# Reading a Binder Against a PIN-Domain Protein

The target is a PIN domain-containing protein from Geobacteraceae; PIN domains are typically nucleases that cut RNA. The binder is a 72-residue miniprotein, changed one step at a time, always from the best version so far, called the working design. Every structure and every binding outcome here is a computational estimate, and none has been measured in a laboratory.

The site has three neighbourhoods. One is greasy and polar by turns: the target's P82, L83, R84, Q86, S87 and H89. The second is charged: D9, E92, D111 and K116, with S112 among them. The third is a ridge formed by P149, R150, E154, Y155 and S158, with Q162 beyond.

Target sequence: MKLWLLDADVIIKLLEIDVFDKLVDMHDLHVASTVVFEVKHYKRDGRKILVDFRAQYIDSGRVTETFATADEMQEVLKRLPPLRRQSIHAGETESLAVLVRQEELTICTFDSAAIKTLPFLDVTERAVSAERLLRTSGLTLSPGYKLDPRLSEEYFKSNIEQGLREFVYSHSG

Starting binder sequence: MITEQEAYDFFKNEARQFIEFMRKSYTAEEIKEHLKELLDDPDYKKFDGFDPEVMDTILKRIEEESNEYIDQ

Computed backbone of the complex, before any changes:
Amino acid sequence: MKLWLLDADVIIKLLEIDVFDKLVDMHDLHVASTVVFEVKHYKRDGRKILVDFRAQYIDSGRVTETFATADEMQEVLKRLPPLRRQSIHAGETESLAVLVRQEELTICTFDSAAIKTLPFLDVTERAVSAERLLRTSGLTLSPGYKLDPRLSEEYFKSNIEQGLREFVYSHSG
Amino acid sequence: MITEQEAYDFFKNEARQFIEFMRKSYTAEEIKEHLKELLDDPDYKKFDGFDPEVMDTILKRIEEESNEYIDQ
Repeated sequence: MKLWLLDADVIIKLLEIDVFDKLVDMHDLHVASTVVFEVKHYKRDGRKILVDFRAQYIDSGRVTETFATADEMQEVLKRLPPLRRQSIHAGETESLAVLVRQEELTICTFDSAAIKTLPFLDVTERAVSAERLLRTSGLTLSPGYKLDPRLSEEYFKSNIEQGLREFVYSHSG
Repeated sequence: MITEQEAYDFFKNEARQFIEFMRKSYTAEEIKEHLKELLDDPDYKKFDGFDPEVMDTILKRIEEESNEYIDQ
């Protein structure tokens, strides 16, 4: 059983395509506390659907809430180049801090800014695309449906490669 | 200190990487729609060290230049 750490944008997209509850029932899902507050709604058929994530998933014990201290988040930010530091959300920063602290977790994110930070934090092999998480769960989309390109394994791998190049360049002096 | 030119170059490079990825499978119009969504991130408007209006100008310039690039 893997311990999956999801960011807010992934959760919102999984709700939009109606697979999140299936993943909750199949896996041990973890979220950072900031992410709980960031998941407030999602869109379906052009309509905004409100989510009380804490009541529906945290209080019920279906998803595990984790947190990082301000000091732990600051230590993560110090390891990032200045431009990367400015490009990530608070929920992503807390999630990365939890990831660094807890070696058994694997993060699922599609945000290119967050993915590109992984080499700087030495956690590149502890991350997975949303597409890969879905495939691992037996939840693949039917032929003819286009997955959001940012959820794809190809996009994830492209961002990993770019983050690795940036890391190597920054440390090649 | 991050300069306006450094911020412009950073987001221009991010946009170009996204576009080149998308060109493998998507039409120019689809790329423009996804790019607009990508660049319309509130955190980019609060990019530290800059007046929010300056960041809006930089990001709008990048979108406009990127749309021309996409059509090439």

## The first helix and the acidic corner

Problem: Step 1 makes three replacements: F10I and Q17E in helix 1, and Y26F in the loop after it. F10 rests on the target's L83, R84 and S87, Q17 hydrogen-bonds to K116 and Q162, and Y26 lies against K146 and P149. Can all three change together?

Solution: Predicted binding is weaker, so the working design stays as it was. The model does not place this variant with confidence, so its new contacts cannot be read, and the blame cannot be divided among the three.

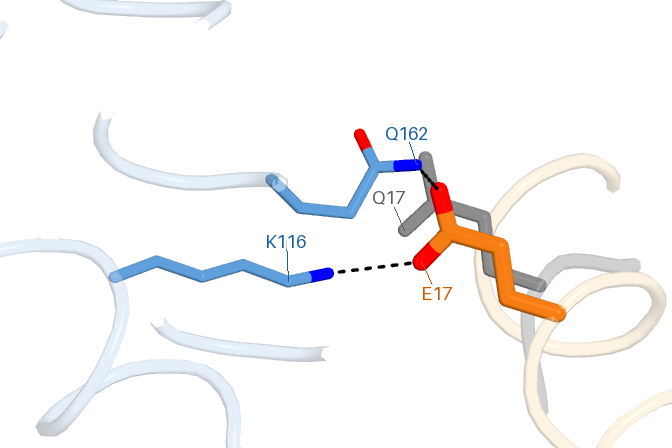
The binder's Q17E replacement beside the target's K116 and Q162, with the old side chain gray, the new one orange and the target blue. The close-ups each come from a single predicted structure, whose polar contacts are dashed; the text counts only contacts that most of the models share.

Problem: Step 2 turns to acidic residues: D41Y and D43E in helix 2, and D48E in the following loop. D41 and D43 both hydrogen-bond to the target's H89, while D48 holds Q86 through its backbone. What do an aromatic ring and two longer acids do here?

Solution: The trio is predicted to be tolerated, with essentially no change, and the working design is kept. Y41 reaches H89 and E92, E43 still touches H89, and E48 keeps its backbone bond to Q86 while adding another hydrogen bond there. These extra contacts bring no visible gain, and the model does not show why.

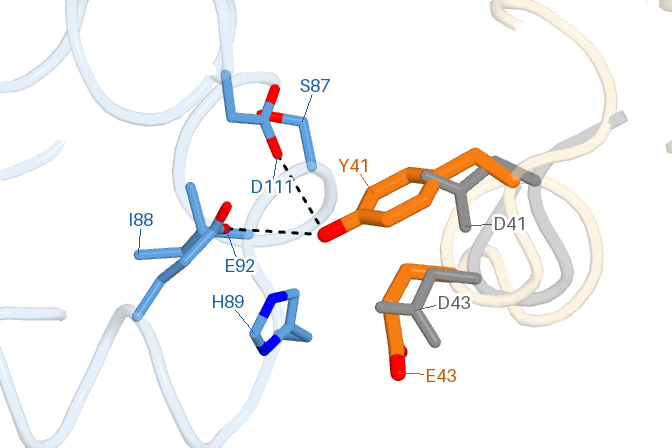
D41Y and D43E on the binder, near the target's S87, I88, H89, E92 and D111.

Problem: Step 3 is a single replacement in helix 2, K36Q. K36 has no lasting contact with the target. Does removing its charge matter?

Solution: The calculation sees no meaningful difference, and the working design remains. Q36 finds no partner either, which probably explains the flat result, although D41 loses its bond to H89 in this model.

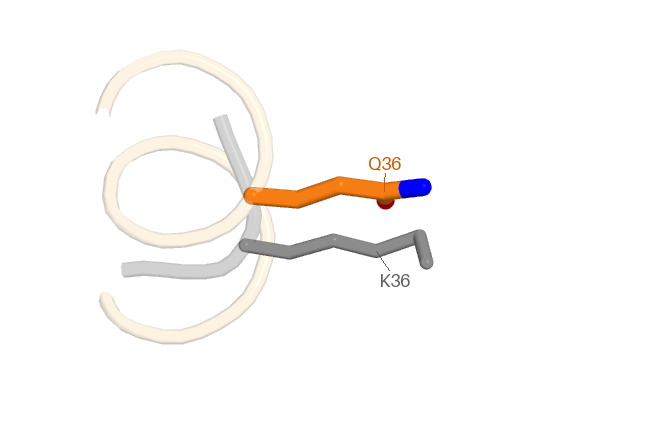
K36Q on the binder, with no target residue close enough to be drawn.

Problem: Step 4 pairs Q17E, seen before in other company, with P42R near the end of helix 2. Q17 bonds to the target's K116 and Q162; P42 touches nothing steadily. What does adding one acid and one base do?

Solution: The pair is favored by the calculation and becomes the working design. E17 forms a salt bridge with K116 and still rests on Q162, a sensible match of opposite charges. R42 has no settled contact yet, so its share is unknown. The hydrogen bonds from D41 and D43 to H89 disappear, while E14 gains one to S112.

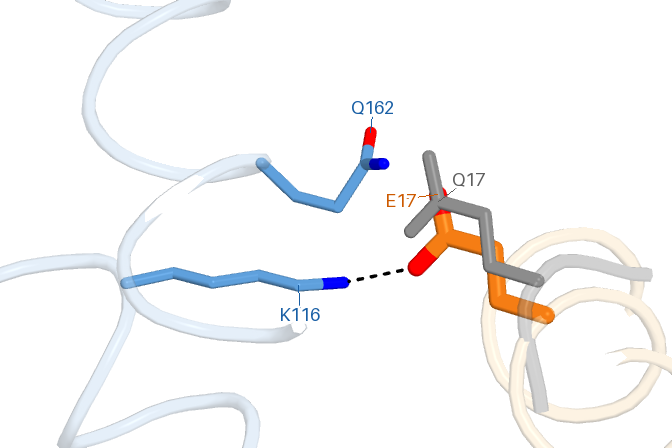
Q17E on the binder, facing the target's K116 and Q162.

## The middle of the interface

Problem: Step 5 replaces two greasy residues, L38F in helix 2 and F47D in the loop beyond it. L38 only grazes the target's R150, whereas F47 sits on L83, Q86 and S87. Will a larger ring at one place and a charge at the other suit the site?

Solution: The pair comes out behind in the prediction and is not carried forward. The binder shifts on the target, F38 makes only light contact with R150 and Y155, and D47 has no lasting contact at all. A small charged side chain probably cannot replace the greasy surface of F47, though the two changes were not tested apart.

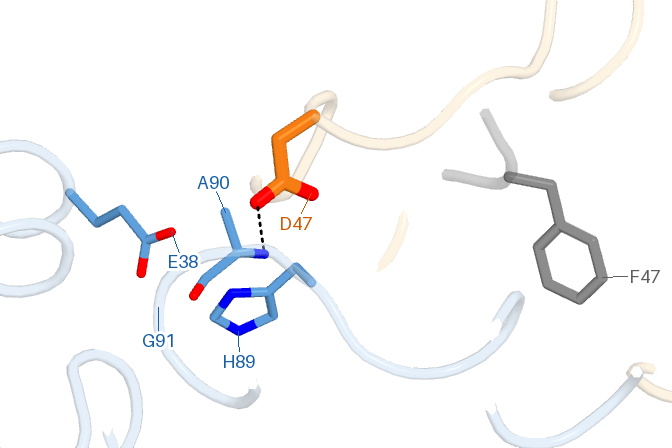
F47D on the binder, with the old binder laid onto the new pose, near the target's E38, H89, A90 and G91.

Problem: Step 6 changes three aromatic residues: F10Y and F18M in helix 1, and F47M in the loop. F10 covers the target's L83, R84 and S87; F18 lies on R150 and Y155; F47 on L83, Q86 and S87. Are these rings interchangeable with a hydroxylated ring and two flexible chains?

Solution: This trio is strongly disfavored by the calculation, and the working design stands. The model has no trustworthy placement for it, so no single replacement can be singled out.

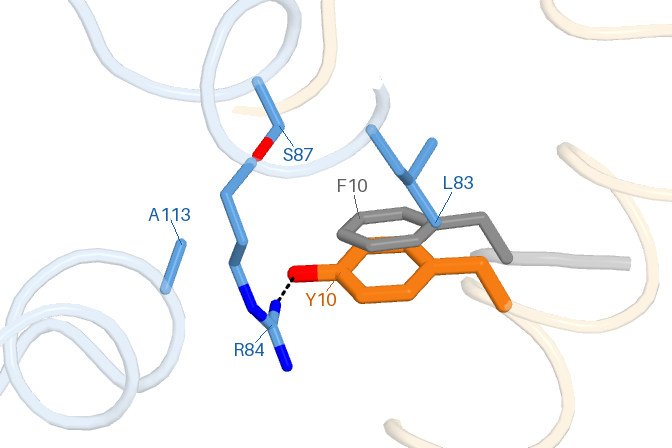
F10Y on the binder, near the target's L83, R84, S87 and A113.

Problem: Step 7 is one replacement in helix 1, E14Y. E14 forms salt bridges with the target's R84 and K116 and hydrogen-bonds to S112. Could an aromatic ring do as well?

Solution: On its own, E14Y is predicted to weaken binding, and it is dropped. Y14 merely brushes S112, R150 and Y155, the binder shifts, and I2 and F10 lose contacts with L83. A likely reason is that tyrosine carries no negative charge to pair with R84 and K116.

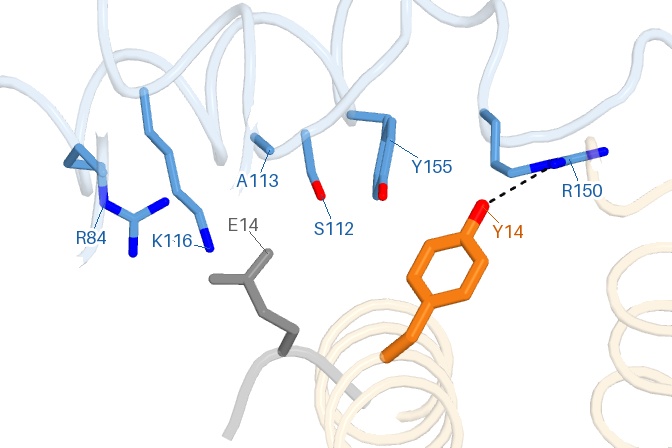
E14Y on the binder, near the target's R84, S112, A113, K116, R150 and Y155.

Problem: Step 8 is H34W in helix 2. H34 rests on the target's P149. What happens when the ring there becomes larger?

Solution: The replacement is predicted to strengthen binding and joins the working design. W34 spreads over L147, D148 and P149, so its greater aromatic surface is the likely benefit. It has a price: E14 loses its salt bridges with R84 and K116 in this model.

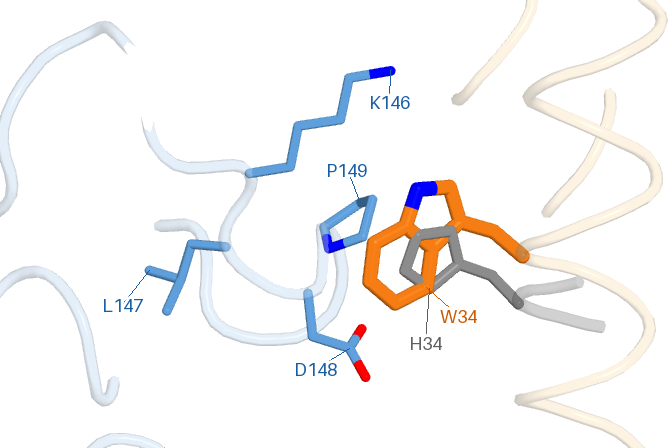
H34W on the binder, against the target's K146, L147, D148 and P149.

## The P149 ridge and the charged rim

Problem: Step 9 is Y26E, in the loop between the helices. Y26 lies on the target's P149, and the basic K146 is nearby. Is a salt bridge worth more than a ring?

Solution: Here the ring comes out ahead in the prediction, and Y26 is retained. E26 does pair with K146, but the contact with P149 goes, as does a salt bridge between the binder's K46 and the target's E92. The new charge pair probably does not repay the lost aromatic contact.

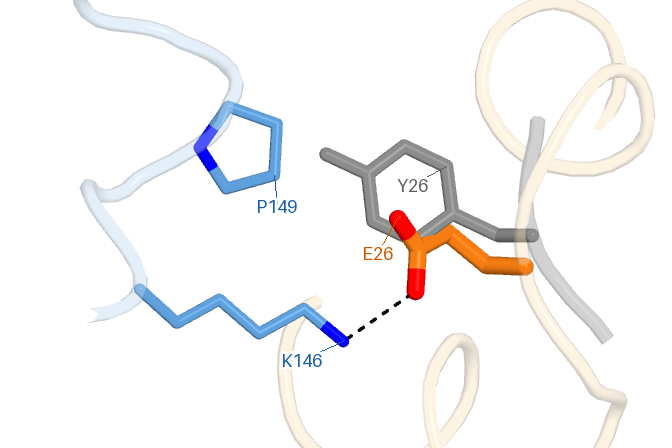
Y26E on the binder, near the target's K146 and P149.

Problem: Step 10 makes two replacements in helix 2, W34H and R42D. W34 covers the target's L147, D148 and P149; R42 still has no lasting contact. What follows from restoring the histidine and reversing the charge at 42?

Solution: Predicted binding is weaker, and the working design does not change. H34 keeps only P149, and D42 finds nothing. The smaller ring fits the earlier result at 34, but D42 may contribute too. E14 even recovers its salt bridges with R84 and K116, which is not enough to offset the loss.

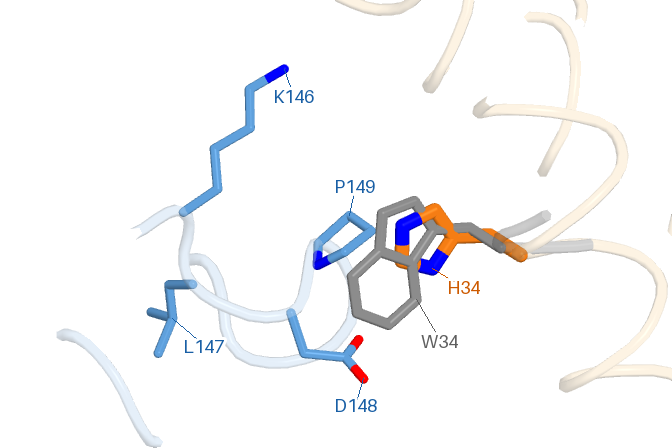
W34H on the binder, near the target's K146, L147, D148 and P149.

Problem: Step 11 combines F10R in helix 1 with L38F and R42K in helix 2. F10 rests on the target's L83 and S87, L38 on R150, and R42 on nothing steady. Can polar contacts stand in for greasy ones?

Solution: The calculation calls it even, so the working design is kept. R10 hydrogen-bonds to Q86, F38 stays on R150, and K42 pairs with D111. Meanwhile K46 loses its salt bridges with E92 and D111, so gains and losses may roughly cancel.

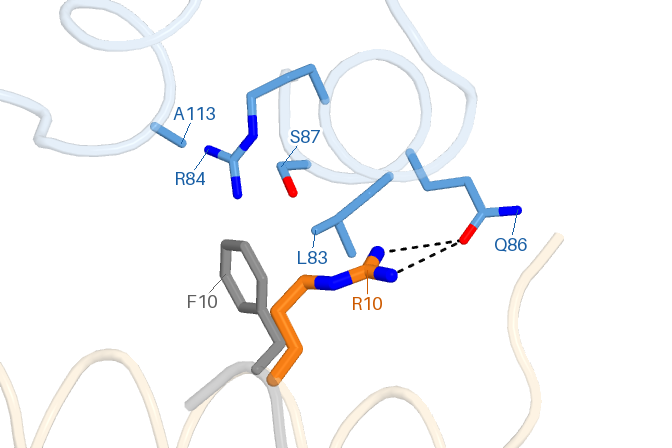
F10R on the binder, near the target's L83, R84, Q86, S87 and A113.

Problem: Step 12 alters three neighbours, D43S and Y44F at the end of helix 2 and K45R in the loop. None of the old residues has a lasting contact with the target. Can such positions still matter?

Solution: Together they are predicted to be advantageous, and all three enter the working design. S43 now rests on the target's D9, while F44 and R45 lightly touch D111 and H89. Removing a negative charge near acidic D9 is a plausible help, but the three are not separated.

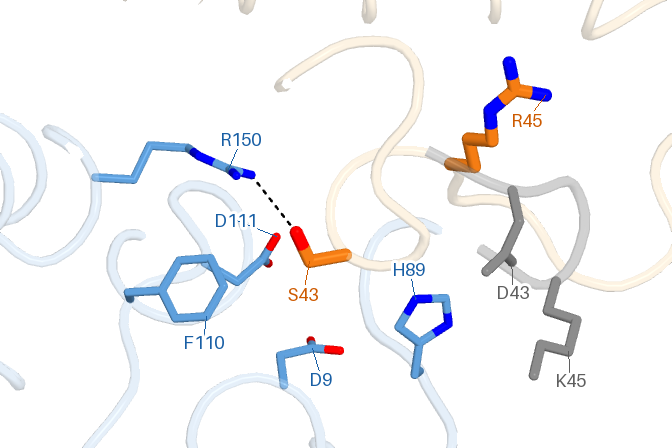
D43S and K45R on the binder, with the old binder laid onto the new pose, near the target's D9, H89, F110, D111 and R150.

## Back along the greasy contacts

Problem: Step 13 pairs E30L in helix 2 with F47Y in the loop. E30 only skims the target's K146; F47 covers L83, Q86 and S87. Does one hydroxyl on the ring make a difference?

Solution: The pair is disfavored by the calculation and left behind. L30 touches nothing steadily, Y47 keeps only Q86, and the binder shifts, costing W34 its contact with D148. The polar hydroxyl may suit this spot poorly, but E30L changed at the same time.

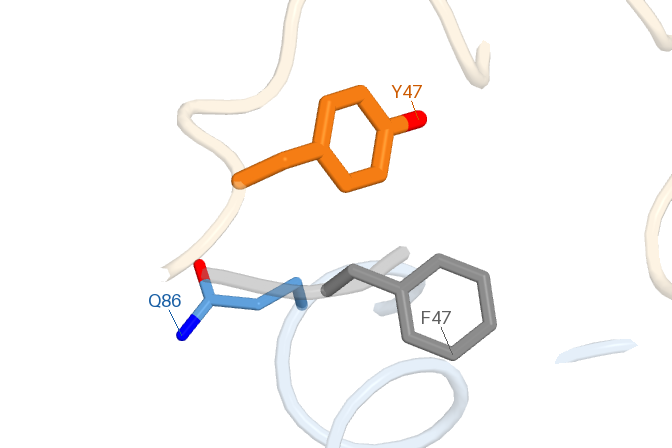
F47Y on the binder, with the old binder laid onto the new pose, near the target's Q86.

Problem: Step 14 swaps greasy for greasy, I2L in the opening loop and F21L in helix 1. I2 sits on the target's L83, and F21 on E154 and Y155. Is being greasy enough?

Solution: The pair is predicted to be badly damaging, and the working design stays. Yet L2 touches L83 and Q86, and L21 still meets E154 and Y155. The contacts do not explain so large a drop; the lost aromatic ring at 21 is one suspect, no more.

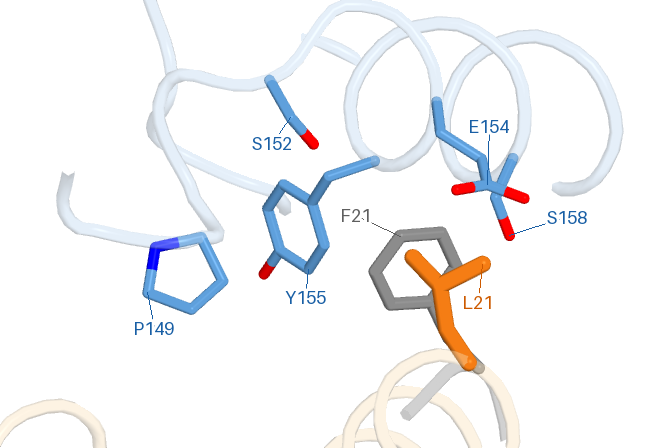
F21L on the binder, near the target's P149, S152, E154, Y155 and S158.

Problem: Step 15 is F18W alone, in helix 1. F18 lies on the target's R150 and Y155. Does a bigger ring help here, too?

Solution: It makes no real difference in the prediction, and F18 remains. W18 meets the same two residues, so the extra size probably finds little new to cover.

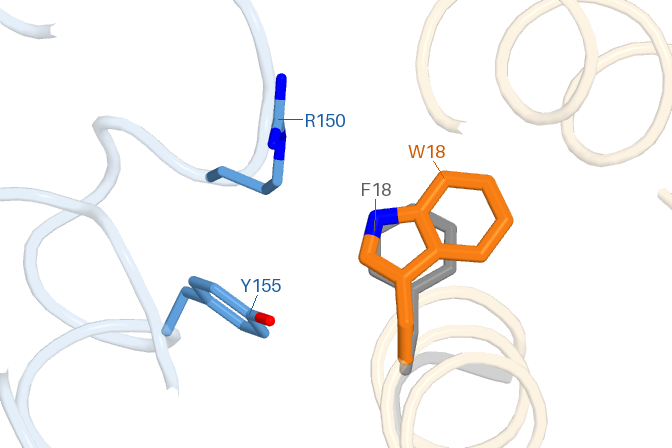
F18W on the binder, against the target's R150 and Y155.

Problem: Step 16 makes two replacements in helix 1, A7V and M22F. A7 has no lasting contact, and M22 rests on the target's P149. What might a little more bulk and a new ring do?

Solution: The pair comes out ahead in the prediction and is carried forward. F22 meets P149, R150 and Y155, while V7 just reaches L83. Wider aromatic contact at 22 is the likelier reason, though A7V was not tested alone.

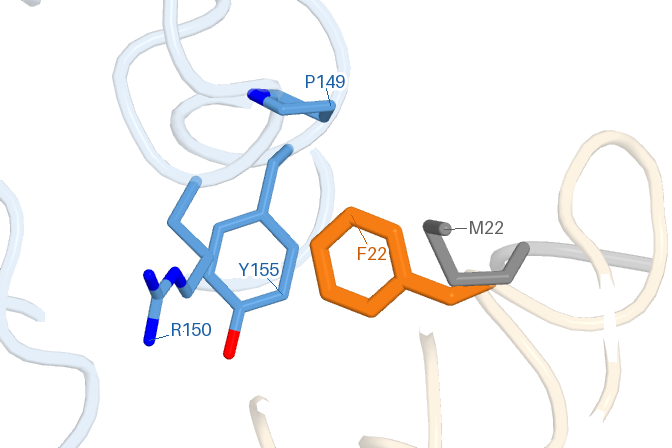
M22F on the binder, against the target's P149, R150 and Y155.

## The finished interface and its lessons

That last version is the overall best, with predicted binding far stronger than the starting design's. It carries A7V, Q17E, M22F, H34W, P42R, D43S, Y44F and K45R.

Final binder sequence: MITEQEVYDFFKNEAREFIEFFRKSYTAEEIKEWLKELLDDRSFRKFDGFDPEVMDTILKRIEEESNEYIDQ

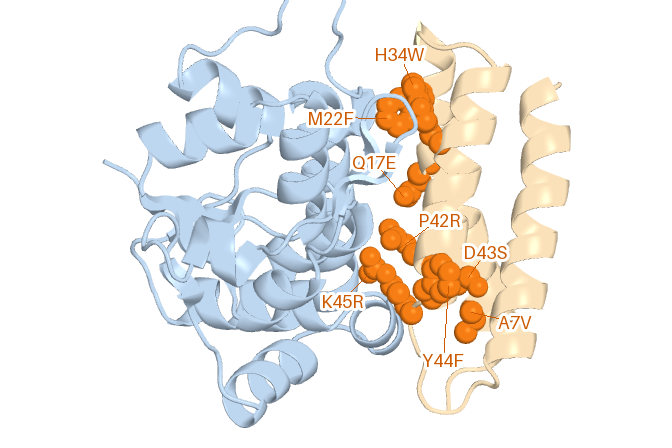
The whole final complex, with the target pale blue, the binder pale orange and the side chains that differ from the start shown as orange spheres.

What does this target want from a binder? Along its P149, R150 and Y155 ridge, the predictions favor aromatic side chains. Tryptophan at 34 has the clearest support, since H34W gained alone. Tyrosine at 26 beats glutamate, phenylalanine and tryptophan serve equally at 18, and phenylalanine at 22 arrived in a winning pair. At 21, phenylalanine is the safe choice, because leucine was tried only in a pair that fell badly.

Around L83, Q86 and S87, keep phenylalanine at 47: aspartate, methionine and tyrosine all fell behind, though always with other changes. Position 10 is less certain, as isoleucine and tyrosine sat in losing groups but arginine in one that broke even. D48 also holds Q86 through its backbone.

Charge should answer charge. Glutamate at 14 is favored over tyrosine, and glutamate at 17 pairs with K116. In the final model, E37 pairs with R150, R42 with D111, and R45 with E92 and D111. The arginines came in with other changes, so their separate worth is unproven.

Avoid giving up a ring on P149 for a salt bridge, and be wary of acids facing D9 and D111. The binder's own D41 still sits near both, an open question for another step. Position 36, away from the target, appears free to vary.